# Substitutions at a nanobody interface with an Ada metal-binding domain protein

The target is an Ada DNA repair metal-binding domain-containing protein from Bacteroidota, possibly a single domain of it.

Target sequence: MINHKDMGSNSEERRKVIIPLIRKGYITLAGYKKGKIYGLLTCSSGKRMEVENRVFFKNEAEATTNGYRPCGHCMKDKYEHWKREHTSKITR

Starting nanobody: QVQLVESGGGLVQAGGSLRLSCAASGSRVSDYAIGWYRQAPGKQRELVAAILSDGSTFYADSVKGRFTLSRDNAKNTVYLQMNSLKPEDTAVYYCNVIYLGNYWGQGTQVTVSS

Predicted complex (target, then binder):
């Protein structure tokens, strides 16, 4: 899990590191640390995230291992599947 | 599980050189993207250089041309060669797997005197 705030002292420096990592496949997902939600890098909901709350993941396996769930907006089908699995484990 | 230990810091005059070592154990260092970070007093920790598993390297603008990453797979170690050191390079330096941003070692102190 990559903490966005650690990638540089300002937005320009962070972008210079993050963009190559995305292009080379080391980052494929973003995460909201406070809410434990991961989503697509293109998700428009990410605009409201502060740098200290933004994280990045290599893949979904890393995100789910860190306790993150799929975004209900940009990953709706995966969120519905996740929701069914987690609600079915609670009962009884 | 990979464990990383930083070493090679010290006191050096401006214009001098140091080589930092990031020694890995438990896994091969070449299987990971390794970053060198620094934190000066009162400042946020920042990435200064990274080496990817394919050998590609990235440098912050403030160190580009002065710092060089290398990897020695036989010693399972990543090195940061720091040349033309400046007082603003004074910081605690950390190495880490880029995906392990929640776990940090003690680091190694670099102090550059004028």
């Amino acid at each position: 899990m990559i903490n966005h705030k650690d990638m540089g002292s300002n937005s320009e420096e962070r972008r210079k590191v993050i963009i190559p990592l995305i292009r080379k496949g080391y980052i494929t997902l973003a995460g909201y640390k406070k809410g434990k939600i991961y989503g697509l890098l293109t998700c428009s909901s990410g605009k409201r995230m502060e740098v200290e709350n933004r994280v990045f993941f290599k893949n979904e396996a890393e995100a789910t291992t860190n306790g993150y769930r799929p975004c209900g907006h940009c990953m709706k089908d995966k969120y519905e599947h996740w929701k069914r699995e987690h609600t079915s484990k609670i009962t009884r | 599980q990979v464990q990383l230990v930083e070493s090679g810091g010290g006191l050096v005059q401006a214009g001098g050189s140091l080589r930092l070592s990031c020694a890995a154990s438990g896994s091969r260092v070449s299987d990971y993207a390794i970053g060198w970070y620094r934190q000066a007093p009162g400042k946020q920790r920042e990435l200064v250089a990274a080496i990817l598993s394919d050998g590609s390297t990235f440098y912050a603008d403030s160190v580009k041309g002065r710092f060089t990453l290398s990897r020695d797979n036989a010693k399972n170690t990543v090195y940061l060669q720091m040349n033309s050191l400046k007082p603003e390079d004074t910081a605690v330096y950390y190495c880490n797997v880029i995906y392990l941003g929640n776990y940090w070692g003690q680091g190694t102190q670099v102090t550059v005197s004028s």

Numbering is sequential along each chain and follows no antibody scheme. All structures and binding effects described here are computed; none is measured.

The nanobody's CDR2 lies against the target's helical P20, L21 and K24 and the loop residue Y26. CDR3 pairs with the target's N-terminal strand, M1 to N3, while framework residues meet target D6, M7, K16 and V17. Each design is built on, and compared with, the best so far, called the reference.

## 1. D54→M

With D54→M in CDR2, the design ranks worse than the starting nanobody. The aspartate forms a salt bridge with target K24, which neutral methionine cannot replace. The variant has no reliable pose, so blaming the lost charge pair is an inference.

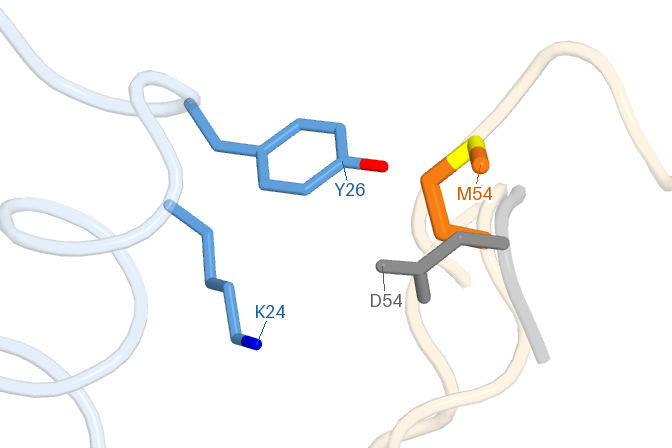
D54→M near target K24 and Y26, with the old side chain gray, the new one orange and target residues blue. Each close-up shows one of several predicted models, with close polar atoms joined by dashes; the text goes by what most predictions agree on, which may be fewer bonds.

## 2. N102→L

The CDR3 substitution N102→L weakens the modelled interaction. Asparagine only grazes target M1 and N3, and the leucine variant cannot be placed with confidence. Such slight contact does little to explain the loss.

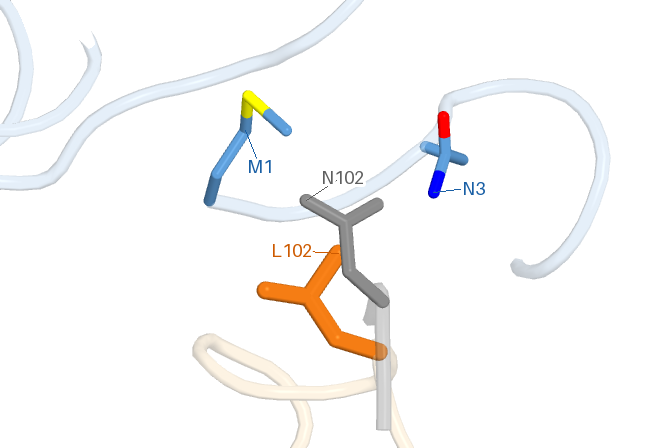
N102→L beside target M1 and N3.

## 3. L52→E

L52→E, in CDR2, underperforms in silico. Leucine rests against target L21, K24 and Y26, and no dependable pose emerges with glutamate. Despite the nearby lysine, a carboxylate probably suits this largely nonpolar patch poorly.

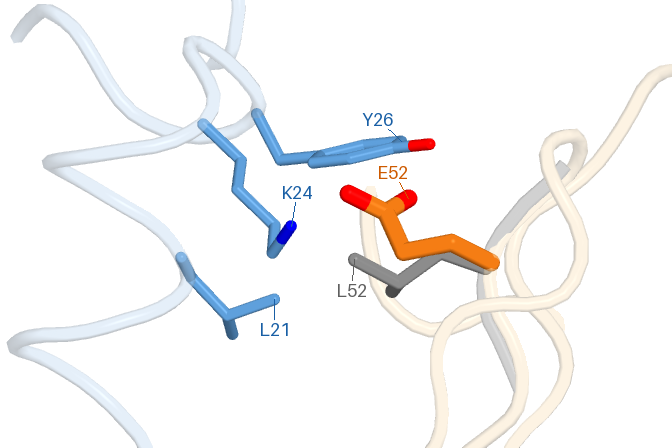
L52→E laid onto the earlier design's pose, with target L21, K24 and Y26.

## 4. A33→L/S53→T

Combining A33→L in CDR1 with S53→T in CDR2 gives a design predicted to bind more tightly. Leucine, like alanine, touches target Y26 but offers more nonpolar surface. Threonine keeps serine's side-chain hydrogen bond to Y26, though the backbone one disappears, and nanobody I98 gains contact with target M7. Neither substitution can be credited alone, and both enter the reference.

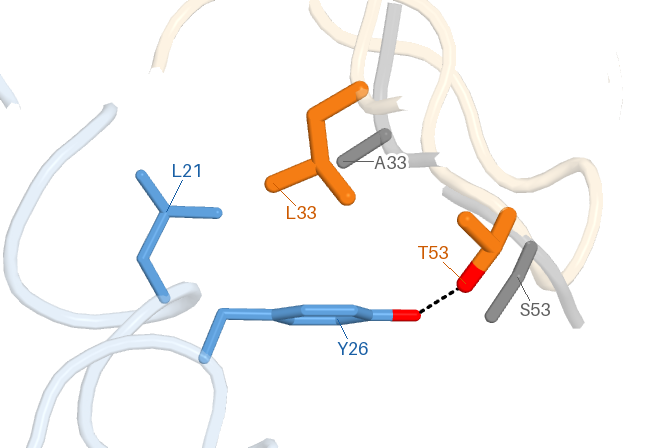
A33→L/S53→T with target L21 and Y26.

## 5. Y99→R

Y99→R, in CDR3, ranks far worse. Tyrosine lies against target I2 and K58, hydrogen-bonds to the backbone of Y26, and pairs its own backbone with M1. The arginine variant lacks a trustworthy pose, suggesting that a flexible, charged chain is a poor stand-in for the ring.

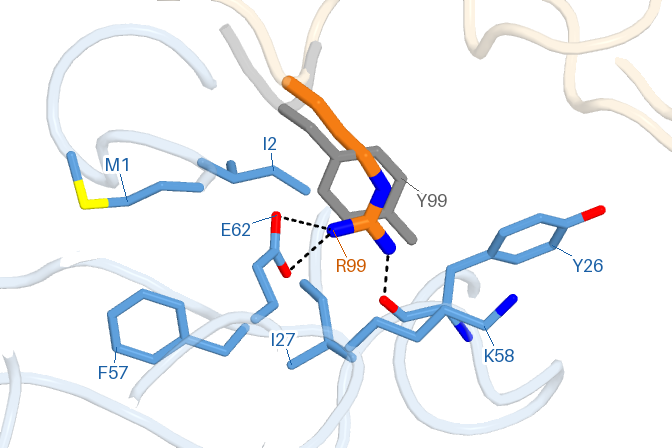
Y99→R among target M1, I2, Y26, K58 and E62.

## 6. D54→Y

By the model, the CDR2 variant D54→Y is much less likely to bind. Its placement is uncertain, and tyrosine has no charge to sustain the salt bridge with target K24. Together with the methionine result, this points to a preference for an acid here.

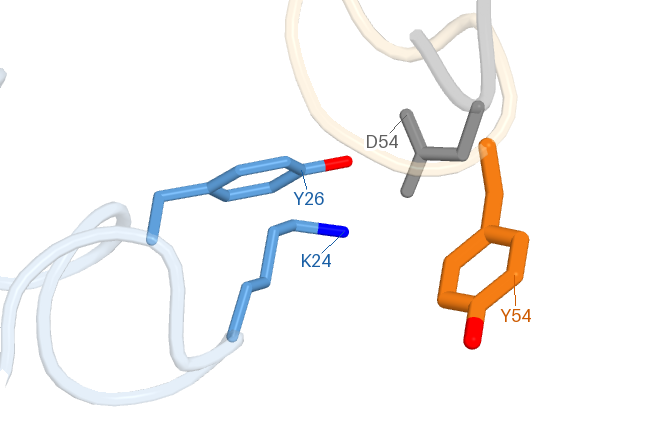
D54→Y laid onto the earlier design's pose, near target K24 and Y26.

## 7. S56→G/Y99→R

Pairing S56→G in CDR2 with Y99→R in CDR3 makes the modelled interaction much weaker. Serine only brushes target K24 in this reference, whereas tyrosine engages M1, I2, Y26 and K58. No convincing pose results. Since Y99→R alone does similar damage, the glycine's effect remains unknown.

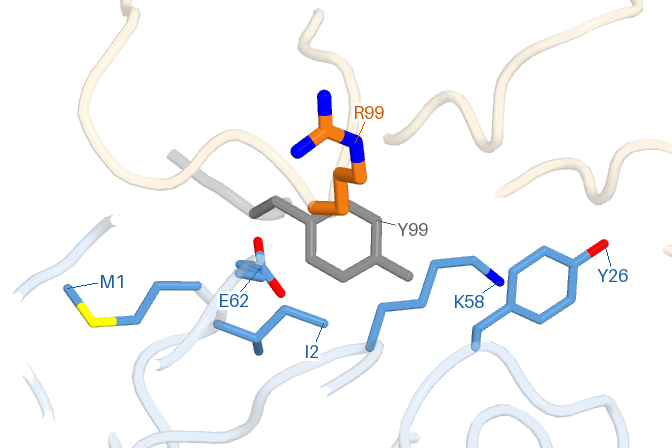
Y99→R with target M1, I2, Y26, K58 and E62.

## 8. L52→P

L52→P in CDR2 underperforms badly in silico. The model cannot settle on a complex. Proline lacks leucine's reach toward target L21, K24 and Y26, and its constrained backbone may also distort the start of the loop.

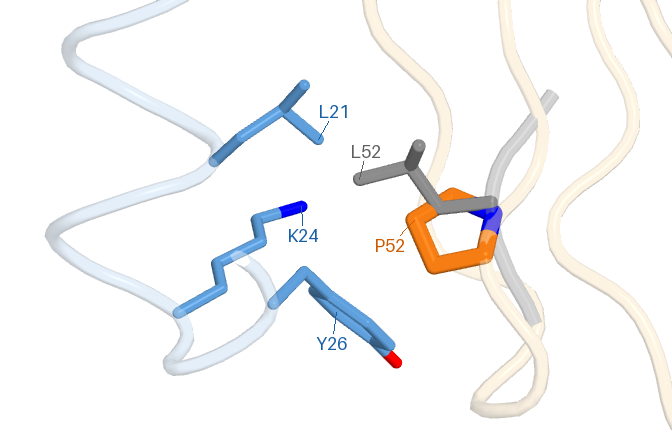
L52→P facing target L21, K24 and Y26.

## 9. Y99→L

With Y99→L in CDR3, the nanobody is predicted to bind far more weakly. No reliable arrangement replaces tyrosine's contacts with target M1, I2, Y26 and K58. Hydrophobicity alone seems insufficient, as leucine has neither the length nor the flat face of the ring.

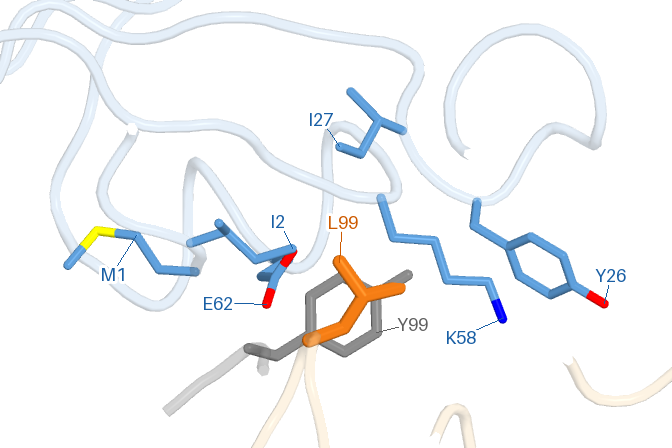
Y99→L among target M1, I2, Y26, I27 and K58.

## 10. F58→L

The CDR2 substitution F58→L ranks better. Phenylalanine contacts target P20 in the reference, while leucine reaches both V17 and P20. The smaller, branched side chain plausibly nests more closely against this helix. The design becomes the reference, carrying L33, T53 and L58.

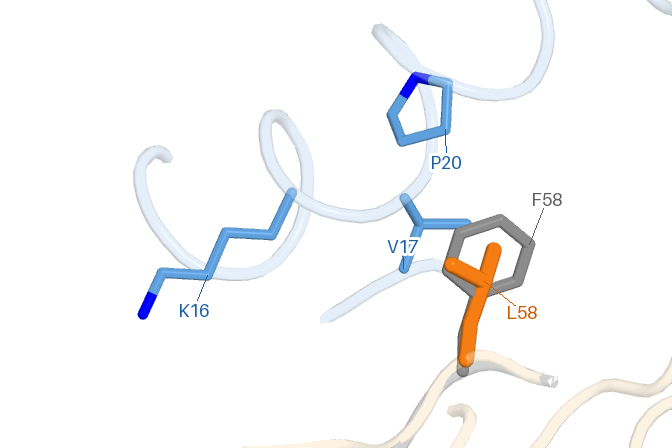
F58→L against target K16, V17 and P20.

## 11. L33→F/N102→S

L33→F in CDR1 with N102→S in CDR3 is much less likely to bind, by the model. In the reference, L33 leans on target Y26 and N102 now hydrogen-bonds to target N3. The variant's pose is unresolved. The ring could crowd Y26 or serine could fall short of N3, but the effects cannot be separated.

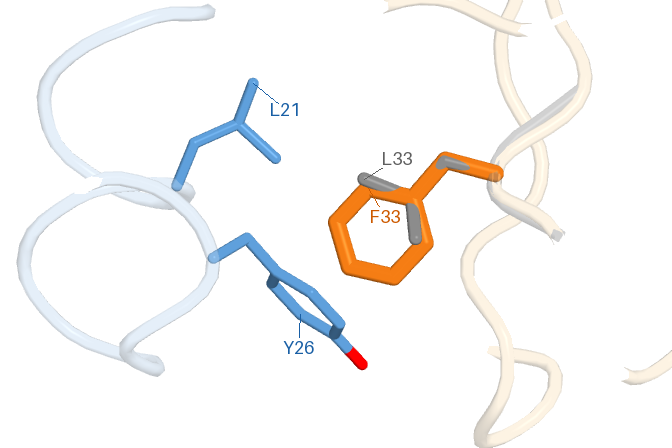
L33→F laid onto the earlier design's pose, beside target L21 and Y26.

## 12. N102→D

The modelled interaction gets much weaker with N102→D in CDR3. Aspartate trades the hydrogen bond to target N3 for a salt bridge with target K33. Nanobody G101 loses its backbone bond to target M1, and nanobody L58 and D61 lose their packing against V17 and E13, respectively. The new charge pair apparently fails to repay these wider losses.

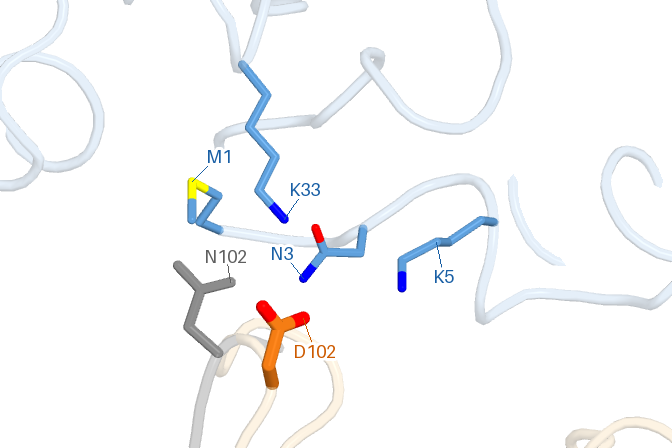
N102→D with target M1, N3, K5 and K33.

## 13. Y99→R

Applied to the current reference, Y99→R again ranks worse. This time a pose is available: arginine still touches target I2 and forms a salt bridge with E62, but gives up M1, Y26 and K58. Nanobody T53 gains a backbone bond to Y26, while G101 loses its own to M1. The ring's contacts and the strand pairing appear to outweigh the salt bridge.

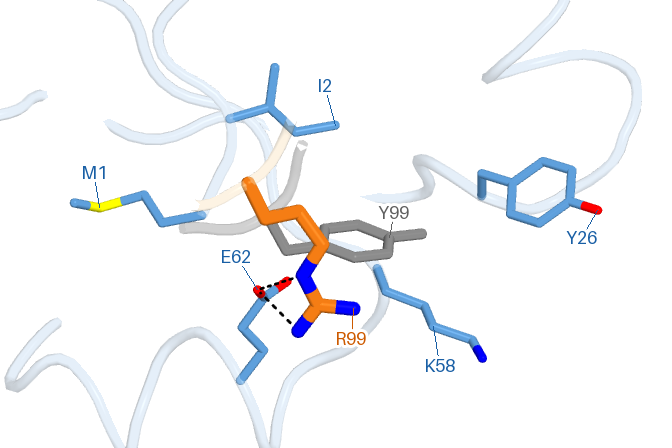
Y99→R near target M1, I2, Y26, K58 and E62.

## 14. L52→F/Y99→Q

L52→F in CDR2 together with Y99→Q in CDR3 is predicted to bind more weakly. Phenylalanine retains leucine's partners, target L21, K24 and Y26. Glutamine keeps M1 and I2 but loses Y26 and K58. Elsewhere, nanobody L33 gains target L21 and nanobody L58 leaves P20. Either substitution could contribute to the decline.

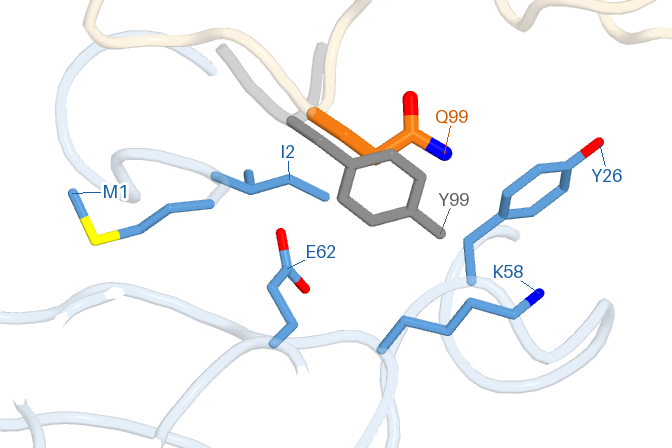
Y99→Q with target M1, I2, Y26, K58 and E62.

## 15. L52→F

On its own, L52→F ranks far worse. The ring still meets target L21, K24 and Y26, and nanobody T53 gains a backbone bond to Y26. However, nanobody L58, D61 and I98 lose their packing against target V17, E13 and M7, respectively, as though the extra bulk tilts the nanobody. The contacts do not explain why the preceding double substitution suffers less.

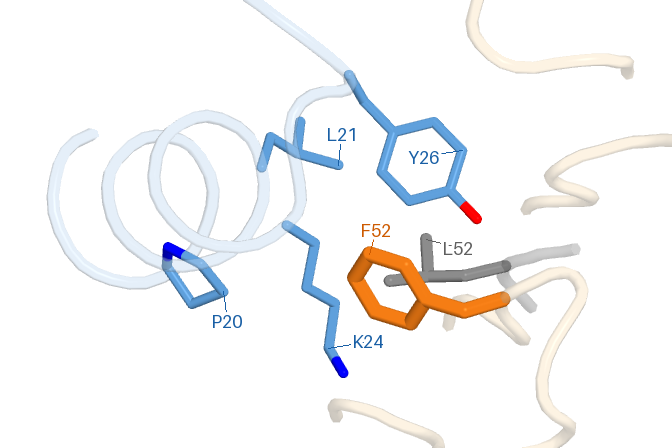
L52→F against target P20, L21, K24 and Y26.

## 16. G101→H

G101→H in CDR3 greatly underperforms in silico. Glycine's backbone hydrogen-bonds to target M1 and N3, whereas histidine makes only glancing contact with them, and nanobody I98 parts from target M7. Close strand pairing may depend on glycine's small size or conformational freedom.

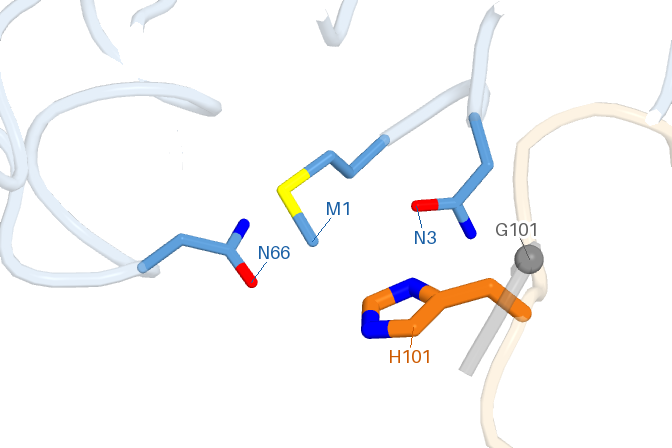
G101→H near target M1, N3 and N66.

## 17. Y99→F

Y99→F in CDR3 ranks about level with the reference, which is retained. Phenylalanine loses the hydrogen bond to the backbone of target Y26 but preserves the pairing with M1 and lies against target M1, I2, Y26, I27, F57 and K58. Set beside the arginine and leucine results, this suggests that the aromatic ring matters more than its hydroxyl.

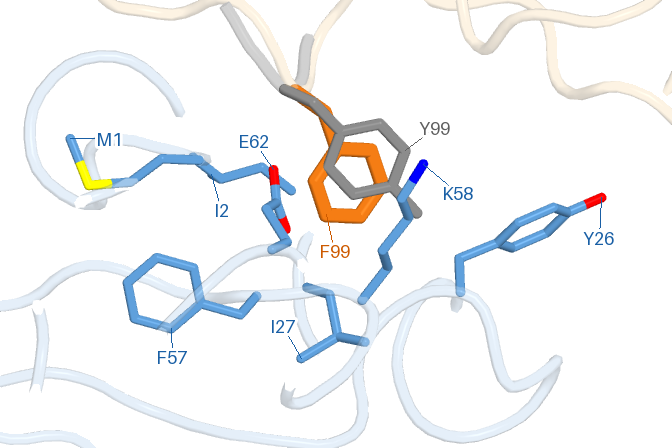
Y99→F among target M1, I2, Y26, I27, F57 and K58.

## 18. I98→M

With I98→M in CDR3, the modelled interaction gets stronger. Both side chains contact target I2 and M7, so the partners alone do not explain the gain. Unbranched, flexible methionine may fit between these nonpolar residues more easily. The substitution is kept.

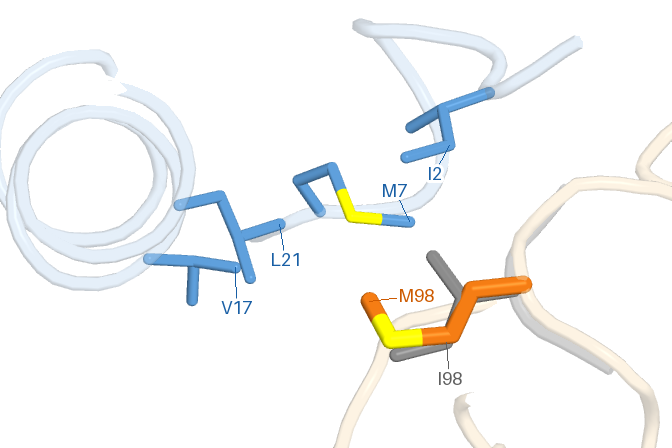
I98→M with target I2, M7, V17 and L21.

## What the target favors

The best design, A33→L/S53→T/F58→L/I98→M, ranks far better than the start and has a confidently predicted interface.

Its sequence: QVQLVESGGGLVQAGGSLRLSCAASGSRVSDYLIGWYRQAPGKQRELVAAILTDGSTLYADSVKGRFTLSRDNAKNTVYLQMNSLKPEDTAVYYCNVMYLGNYWGQGTQVTVSS

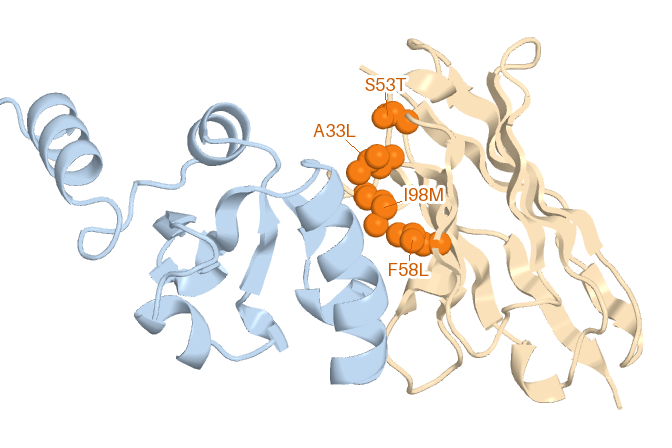
The final complex, with the target pale blue, the nanobody pale orange and side chains that differ from the start as orange spheres.

The predictions favor well-fitted nonpolar side chains over the target's hydrophobic surface: leucine at nanobody position 52 against L21, K24 and Y26, leucine at 58 against V17 and P20, and methionine at 98 against I2 and M7. Nanobody L33 and T53 are favored as a pair around target Y26.

Along the target's N-terminal strand, the model prefers an aromatic ring at nanobody position 99, glycine at 101 and asparagine at 102. Beside target K24, it prefers aspartate at 54. The framework contributes too, through L47 on target D6, M7 and V17 and salt bridges from R45 to D6 and D61 to K16, though these positions are untested.

The predictions argue against charge, proline or a bulky ring at 52, removing the acid at 54, nonaromatic residues at 99, histidine at 101, and new salt bridges that cost backbone pairing with target M1.